# An antibody Fv against a Lachnospiraceae HPr domain

The target is an HPr domain-containing protein from Lachnospiraceae, and the sequence used here may be just one domain of it. The site spans helices and neighboring loops, with exposed hydrophobic side chains beside several acidic ones.

Target sequence: MKYTIILNSVEDAYSFVDKVEKYDCDVELISGRFHIDAKSLLGVLAMGIRKKMLMLVQDMPCEEIRSDLQRFIA

Starting antibody: VH: EVQLVESGGGLVQPGGSLRLSCVASGFTFSRHEMNWVRQAPGKGLEWLSYINKSGDKIYYADSVKGRFTISRDNAKNSMYLQMNSLRAEDTAVYYCVRARNYSKEYILLQTFLSWGQGTLVTVSS VL: DIVMTQSPLSLPVTPGEPASISCRSSQSVEILLMRLLDWYLQKPGQSPQLLIYLASRRASGVPDRFSGSGSGTDFTLKISRVEAEDVGVYYCMQSYSLPTFGQGTRLEIK

This is the structural model for those sequences.
Amino acid sequence: MKYTIILNSVEDAYSFVDKVEKYDCDVELISGRFHIDAKSLLGVLAMGIRKKMLMLVQDMPCEEIRSDLQRFIA
Amino acid sequence: EVQLVESGGGLVQPGGSLRLSCVASGFTFSRHEMNWVRQAPGKGLEWLSYINKSGDKIYYADSVKGRFTISRDNAKNSMYLQMNSLRAEDTAVYYCVRARNYSKEYILLQTFLSWGQGTLVTVSS
Amino acid sequence: DIVMTQSPLSLPVTPGEPASISCRSSQSVEILLMRLLDWYLQKPGQSPQLLIYLASRRASGVPDRFSGSGSGTDFTLKISRVEAEDVGVYYCMQSYSLPTFGQGTRLEIK
């Protein structure tokens, strides 16, 4: 599962990571050559805000994650 | 519901050993870093030890380094604390703690999400 | 080790009144806009429970009368209106380095 996301603030980053952390699947963020674990708040903040990033989601067991993260999807 | 259940506490003489166990349920144990925290009677909280998800990164507080050994068995949803060379000052309630890590597999940058009910260790002649 | 100093250590409060607890760290506990300062409540006879993480975010199920603020070395937990169920010992904790706790603040109902 692939989604384009944007985090518009530090608070969005906190909320995004809090939501992703609930799921037992692997979630990655990609920006250029950088790949980080979307459950790492440090990594998400280091990648930066207000830019498009690719989110890769493990297909199972995380079917509900898209609706939870809908407001971040570009 | 998240549950952490400690066991193995009791009365032991100075110099003795005890092995504490913590059995987890209600979450995917293998995806969470774990800690031990203790509280001496009537006193505050003291962090003791950390273990990462796979069990290959381990840290100890100086007060227990060399005497205590943390381990985990992800197949059994269990964490352990082997306590050797016990002293009177080790008398405390010992808590199993599930952590969230903001840097993934780094000992620092943790929040302690869930605490067990604790198991009492009394070290007395 | 980072020393965490709480004040007051004892805080008697009439129900319905506000309460404020201070926590000071011996050095900054902030990295990349993350303030690694948490608050825990230990009610009588219970284990600690998370109240506030990252200085200002409420844990799940924590009433909005609890709020956290601060930065650098100075942090505050506020309870806008104290209720009887809020009795217990409040601890701040930093995890910027190896975790250390404040001494605790005992909140009591008068």

Every structure and binding outcome here is an in silico prediction, based on how a model rates the interface, and none is measured. Numbering runs sequentially along each chain. Antibody residues are marked heavy or light, and all others belong to the target. Each variant is built on and compared with the baseline, the best design up to that point.

## Heavy CDR3 and its light-chain neighbors

What does heavy R100K/Y102S do?

This variant is predicted to bind far more weakly, and the model cannot place it reliably on the target. In the baseline, heavy Arg100 forms a salt bridge with Asp18 and lies against Asp18 and Glu21. Heavy Tyr102 hydrogen-bonds through its backbone to Ser40, Leu41 and Leu42, and rests on Leu41. Lysine keeps the charge but lacks arginine's broad guanidinium group, while serine gives up the ring. Either change could be responsible.

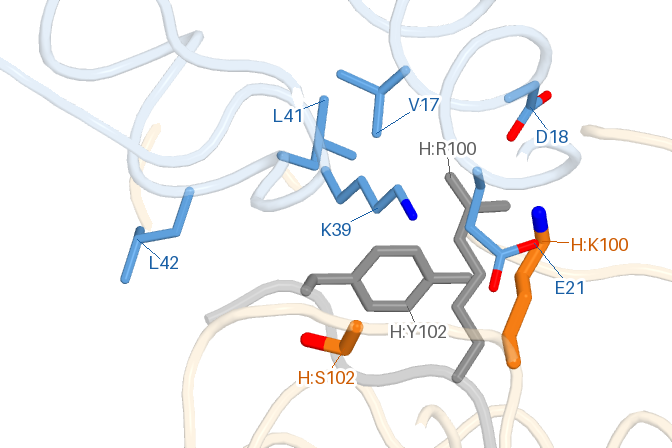
Heavy R100K/Y102S is laid onto the baseline pose near Asp18, Glu21, Leu41 and Leu42, with old side chains gray, new ones orange and target residues blue. Dashes in these pictures mark polar contacts in a single prediction; a bond that most other predictions lack is treated as absent in the text.

How does heavy R100F with light M34W fare?

Predicted binding is much weaker, with no dependable pose. Phenylalanine cannot replace the charge that heavy Arg100 offers Asp18. Light Met34 fits against Leu41, Leu42 and Leu45 in the baseline, and a rigid tryptophan may be too bulky for that space.

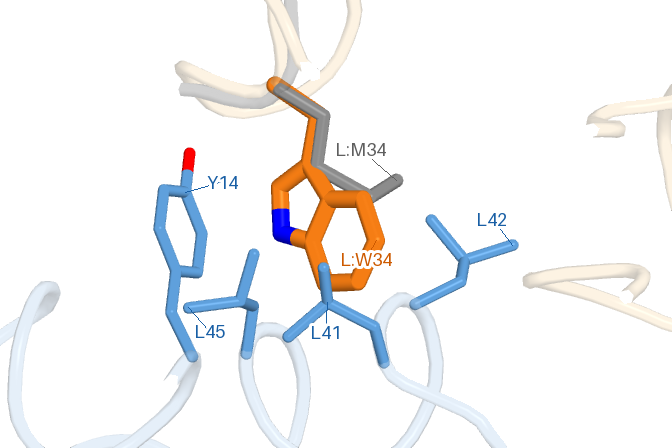
Light M34W is overlaid on the baseline pose beside Tyr14, Leu41, Leu42 and Leu45.

What happens with heavy S103V and light M34F?

The pair is predicted to bind far more weakly, and no convincing complex emerges. Heavy Ser103 and light Met34 both touch Leu42 in the baseline. More hydrophobic bulk might seem to suit a leucine, but a branched valine or a stiff ring could crowd it.

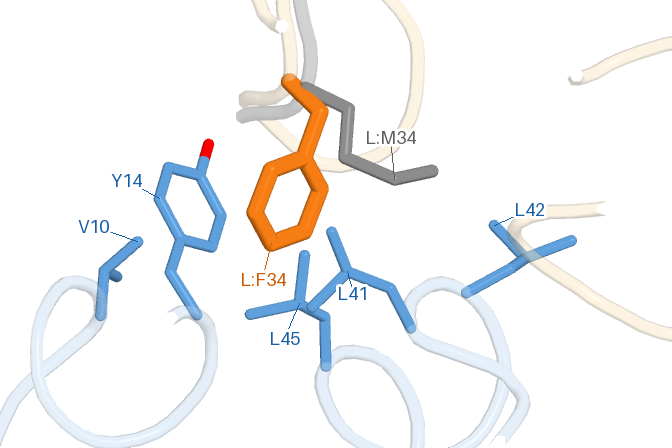
Light M34F is superimposed on the baseline pose with Val10, Tyr14, Leu41, Leu42 and Leu45.

What comes of heavy R100S with light L54M?

The model expects much weaker binding and settles on no clear arrangement. Serine is short and neutral, so it cannot reproduce the salt bridge from heavy Arg100 to Asp18. Light Leu54 normally lies against Tyr14 and Leu41, and the effect of methionine there cannot be separated out.

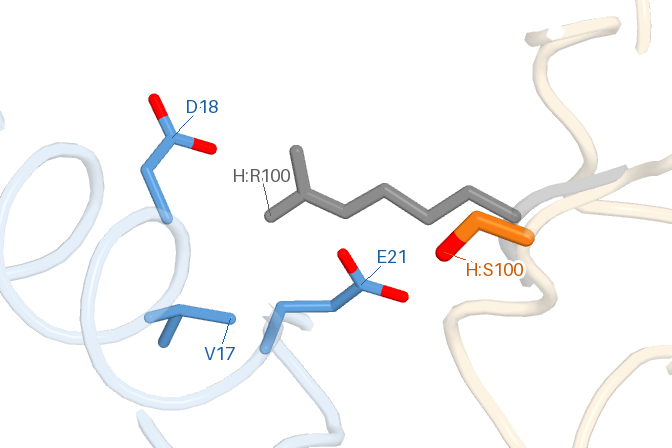
Heavy R100S is laid onto the baseline pose near Val17, Asp18 and Glu21.

How does heavy R100I/L109I compare?

It is predicted to bind far more weakly, without a trustworthy pose. Isoleucine at heavy 100 offers a hydrocarbon to an acidic surface. At heavy 109, it moves the branch point of a side chain that had been touching Leu42, which may also disturb the fit.

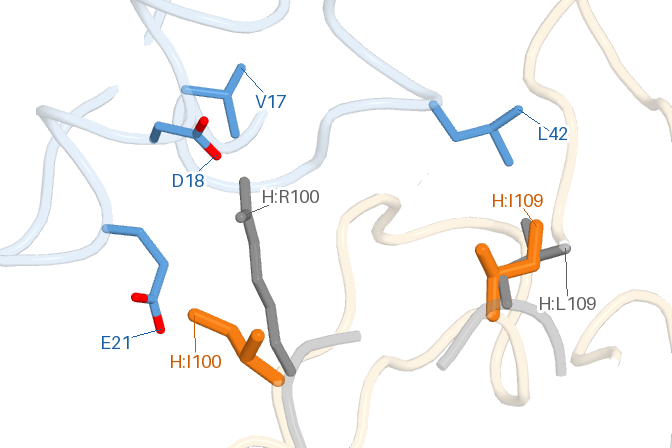
Heavy R100I/L109I is overlaid on the baseline pose beside Val17, Asp18, Glu21 and Leu42.

What about heavy R100K/Y102T?

Here too the antibody is predicted to bind much more weakly, and its placement is uncertain. Threonine, like serine, lacks the ring of the heavy-chain tyrosine that rests on Leu41. Every variant replacing heavy Arg100 has fared badly, which suggests that arginine suits Asp18 especially well, although each carries a second mutation.

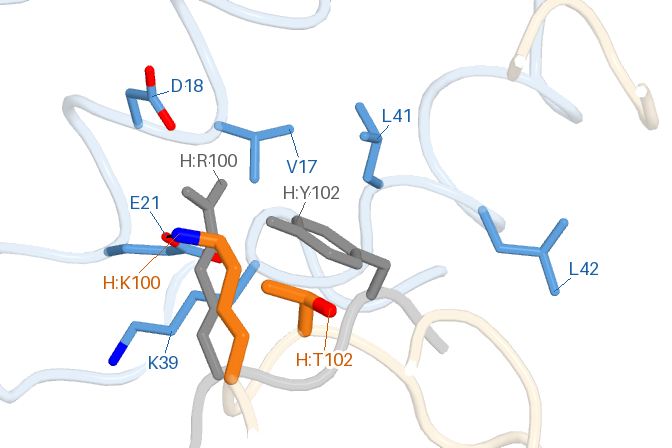
Heavy R100K/Y102T is shown with Val17, Asp18, Glu21, Lys39, Leu41 and Leu42.

## The light chain and nearby heavy loops

What is the effect of light L33F/Y53R?

This variant is predicted to bind more tightly and becomes the baseline. In CDR1, light Phe33 keeps the backbone hydrogen bond to Tyr14 and adds packing against Val10. At light 53, a framework position, arginine replaces tyrosine's hydrogen bond and packing with a salt bridge to Asp18. Both the wider hydrophobic contact and the charge pairing are plausible contributors.

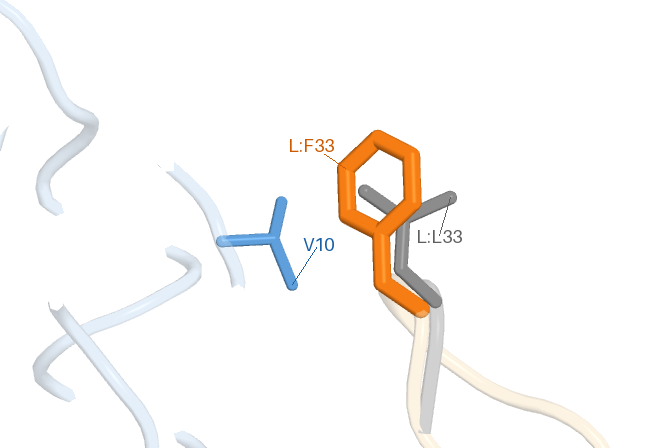
Light L33F is shown next to Val10.

Does heavy E33D/L108F make a difference?

Predicted binding is essentially unchanged, and the baseline stays. Neither position, in CDR1 and CDR3 respectively, keeps a lasting contact with the target before or after mutation. That probably explains why a shorter acid and a larger hydrophobic group matter so little.

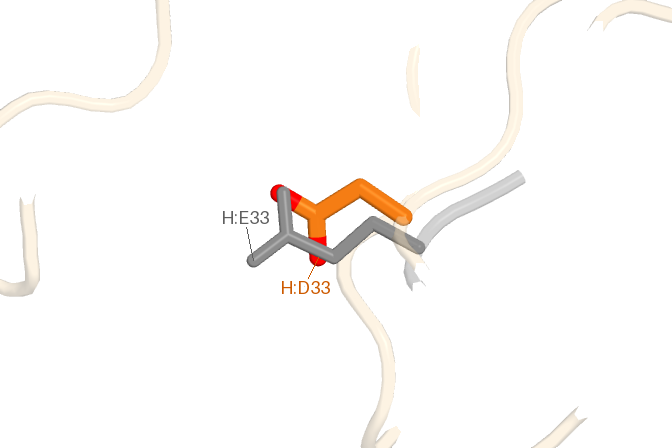
Heavy E33D is shown with no target residue near enough to draw.

Where does light I31L/M34V leave the design?

It is predicted to bind more weakly and is set aside. Light 31 touches Leu42 as either isoleucine or leucine. Light Val34 still meets Leu41 and Leu42 but no longer reaches Leu45. Together with the aromatic substitutions, this suggests that light 34 needs both length and flexibility.

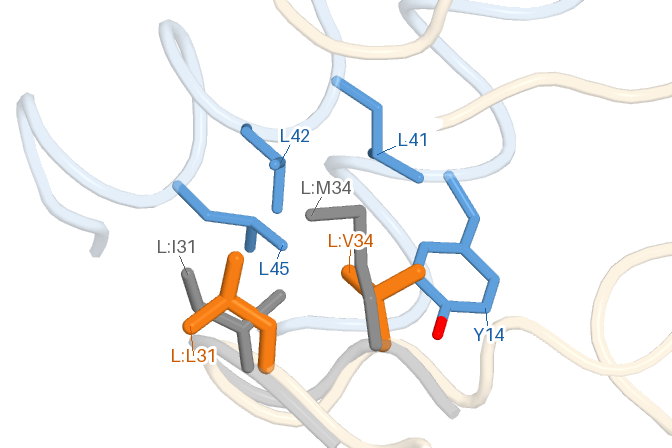
Light I31L/M34V is shown with Tyr14, Leu41, Leu42 and Leu45.

What follows from heavy Y102L with light R57L?

Far weaker binding is predicted, and the model finds no reliable way to seat the antibody. In the baseline, light Arg57 in CDR2 forms salt bridges with Glu11 and Asp18 and lies against Tyr14. Leucine cannot pair with those acids, and at heavy 102 it may be a poor stand-in for the flat ring against Leu41.

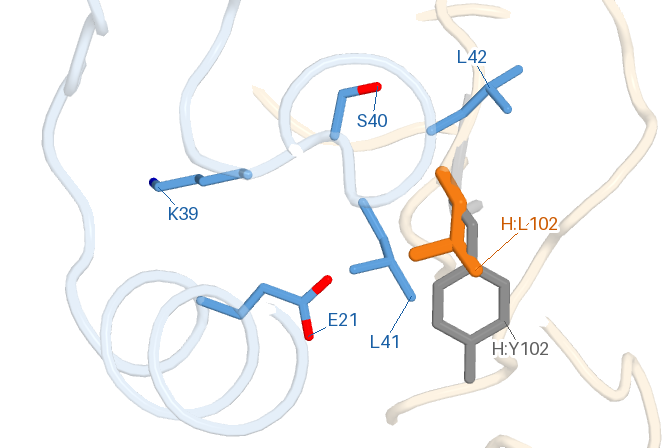
Heavy Y102L is shown near Glu21, Lys39, Ser40, Leu41 and Leu42.

How does the target respond to heavy R31W with light R57Y?

The variant is predicted to bind more weakly. Heavy Trp31 still lies against Asp24, and light Tyr57 against Tyr14, but the salt bridges to Asp26, Glu11 and Asp18 disappear. Removing heavy Arg31 also takes a positive charge away from Lys39, yet any relief appears too small to offset the lost charge pairs.

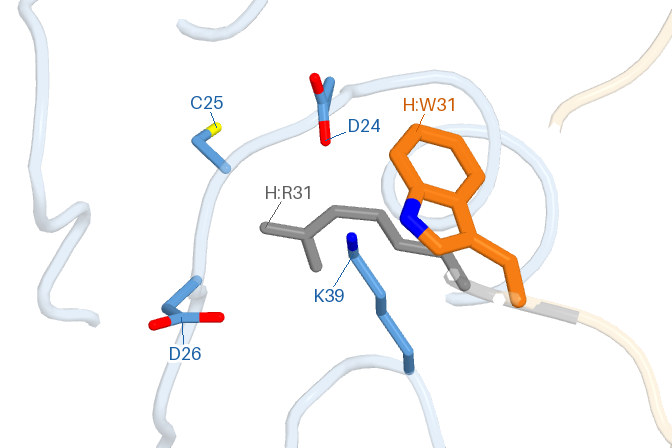
Heavy R31W is shown with Asp24, Cys25, Asp26 and Lys39.

## Around Ser40 and Leu42

What does heavy S103G/K104I change?

The pair is predicted to bind more tightly and is carried forward. Heavy Gly103 trades serine's contact with Leu42 for a backbone hydrogen bond to Ser40. Heavy Lys104 had rested against Asp37 and Ser40, whereas isoleucine only grazes Ser40, Leu42 and Gly43.

Elsewhere, heavy Ile107 now meets Leu42, heavy Arg100 gains a salt bridge with Glu21, and heavy Arg31 touches Cys25. Glycine's freedom may let CDR3 settle more favorably, although removing the lysine could also contribute.

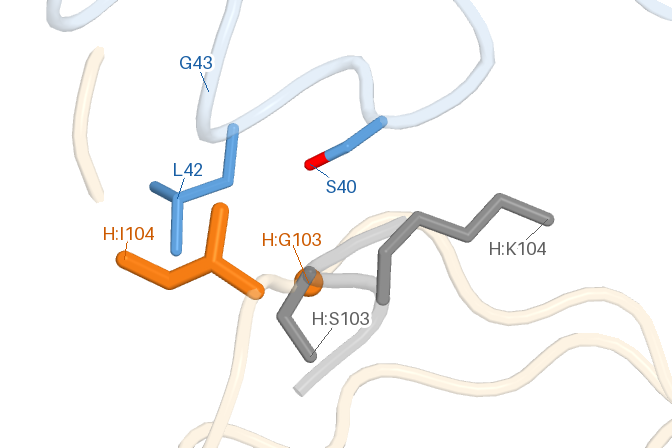
Heavy S103G/K104I is shown near Ser40, Leu42 and Gly43, with the earlier antibody laid onto the new pose.

How does light I31L/M34V behave on this baseline?

Again it is predicted to bind more weakly. Light Leu31 keeps its contact with Leu42, but light Val34 now reaches only Leu41, and heavy Ile107 loses Leu42 as well. The repeat supports the inference that valine is too short to span this leucine patch.

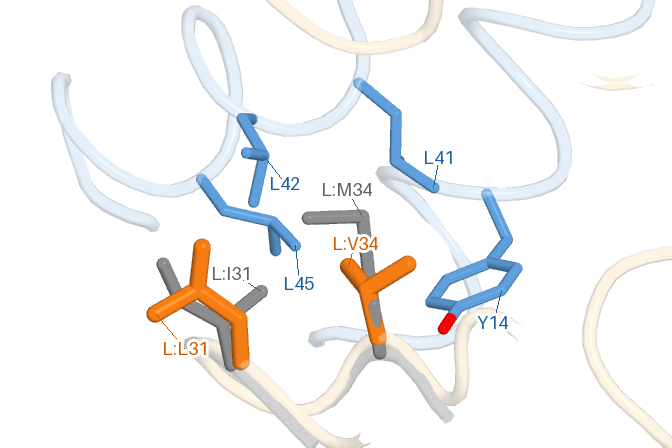
Light I31L/M34V is shown beside Tyr14, Leu41, Leu42 and Leu45.

What is the result of heavy H32K/I104S?

The model predicts tighter binding, so this becomes the baseline. In CDR1, heavy His32 only brushed Glu21, whereas lysine forms a salt bridge with it. Heavy Arg100 gives up its own bridge to Glu21 and packs against Asp18. Heavy Ser104 has no persistent target contact, so the new lysine offers the clearer explanation, though it is not tested alone.

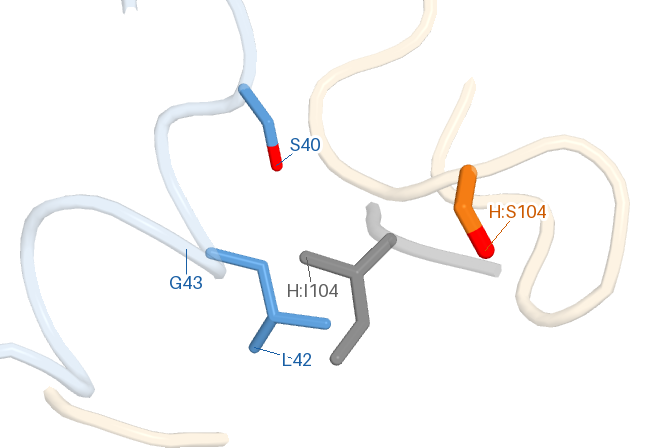
Heavy I104S is shown near Ser40, Leu42 and Gly43.

How does heavy Y102I/L109D perform?

It is predicted to bind far more weakly, leaving no credible pose. Aspartate puts a charge where heavy Leu109 lay against the hydrophobic Leu42. Isoleucine removes the ring at heavy 102, and its branching might disturb the backbone hydrogen bonds to Ser40, Leu41 and Leu42.

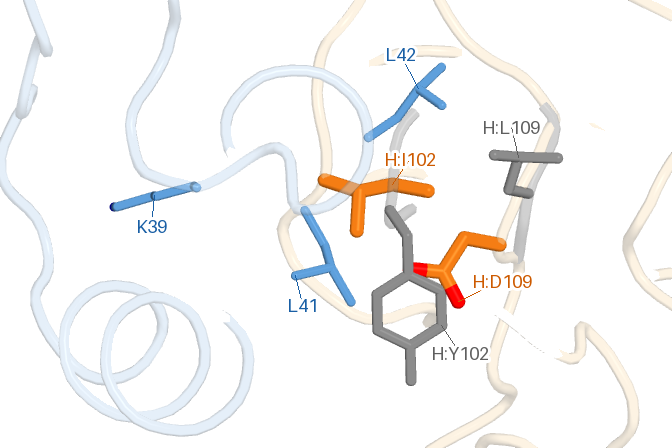
Heavy Y102I/L109D is laid onto the baseline pose near Lys39, Leu41 and Leu42.

## The CDR1 loops and the wider interface

What happens with light L32S/R35M?

Predicted binding becomes much weaker. Light Leu32 sits against Leu42 and Ala46, while the small, polar serine only skims Leu42 and Leu45. Light 35 has little contact with Tyr14 in either form. The heavy chain also loses packing from its Arg100 and Ile107, and the bond from its Gly103 to Ser40. Lost hydrophobic support may therefore unsettle both chains.

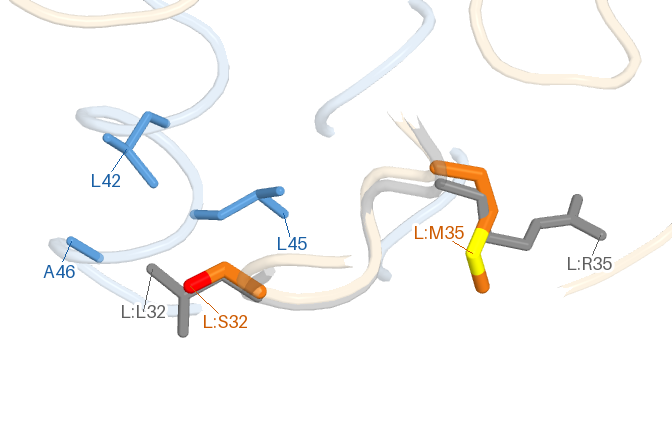
Light L32S/R35M is shown with Leu42, Leu45 and Ala46.

What does heavy T28S/I107L do to the complex?

This variant is predicted to bind more weakly. Heavy Ser28 keeps a hydroxyl but loses threonine's hydrogen bond to Asp24. Heavy Leu107 only grazes Leu42, where isoleucine packed against it, and the bond from heavy Gly103 to Ser40 disappears. Side-chain shape seems to matter even when the chemistry is conserved.

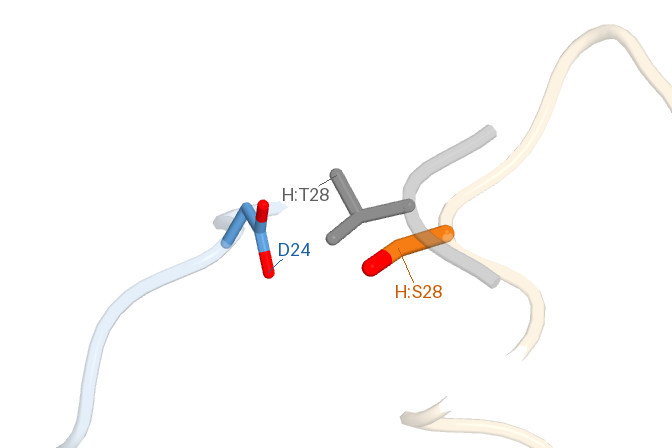
Heavy T28S is shown beside Asp24.

What is the outcome of heavy G103S with light R53G?

The pair is predicted to bind far more weakly. Heavy Ser103 returns to Leu42 and gives up the bond to Ser40, while light Gly53 loses the salt bridge with Asp18. Heavy Arg31 and heavy Ile107 also lose their contacts with Cys25 and Leu42, respectively. Earlier baselines tolerate serine at heavy 103, so the missing arginine probably contributes, but the effects are not isolated.

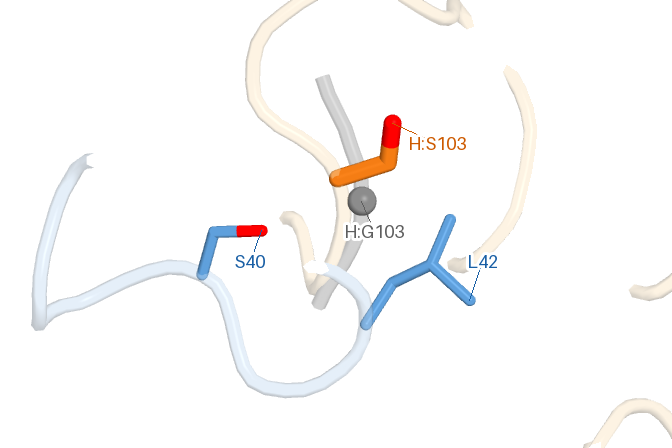
Heavy G103S is shown with Ser40 and Leu42.

## The whole interface

The best design carries heavy H32K/S103G/K104S and light L33F/Y53R. It is predicted to bind far more tightly than the starting antibody, with moderate confidence in the modelled interface.

Final antibody: VH: EVQLVESGGGLVQPGGSLRLSCVASGFTFSRKEMNWVRQAPGKGLEWLSYINKSGDKIYYADSVKGRFTISRDNAKNSMYLQMNSLRAEDTAVYYCVRARNYGSEYILLQTFLSWGQGTLVTVSS VL: DIVMTQSPLSLPVTPGEPASISCRSSQSVEILFMRLLDWYLQKPGQSPQLLIRLASRRASGVPDRFSGSGSGTDFTLKISRVEAEDVGVYYCMQSYSLPTFGQGTRLEIK

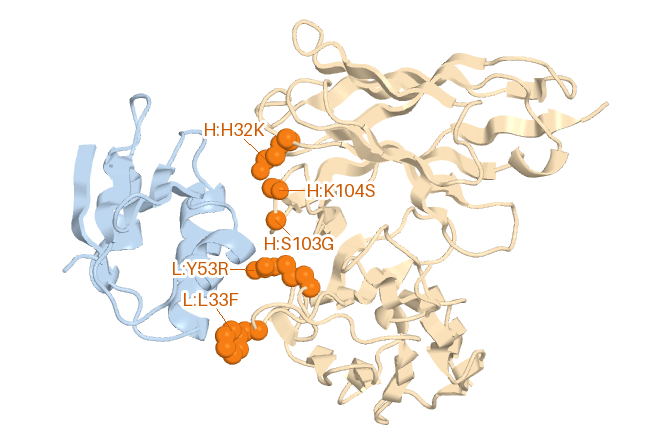
The final complex shows the target in pale blue, the antibody in pale orange and side chains that differ from the start as orange spheres.

Since all the mutations come in pairs, preferences at single positions remain inferences. The predictions favor positive side chains along the acidic surface: heavy Arg100, light Arg53 and light Arg57 around Asp18, with light Arg57 also reaching Glu11, heavy Lys32 at Glu21 and heavy Arg31 at Asp26. Heavy Thr28 adds a hydrogen bond to Asp24.

On the patch formed by Leu41, Leu42, Leu45 and Ala46, they favor closely fitted hydrophobic groups: the long, flexible light Met34, along with light Leu32, heavy Ile107 and heavy Leu109. Light Phe33 extends this coverage to Val10. Heavy Tyr102 and a flexible heavy Gly103 supply backbone hydrogen bonds to the stretch from Ser40 to Leu42.

The predictions argue against neutralizing the interface arginines, swapping heavy Arg100 even for lysine, or replacing the ring of heavy Tyr102. They also disfavor rings or a short branched side chain at light 34, and polar or charged replacements for the leucines that face Leu42.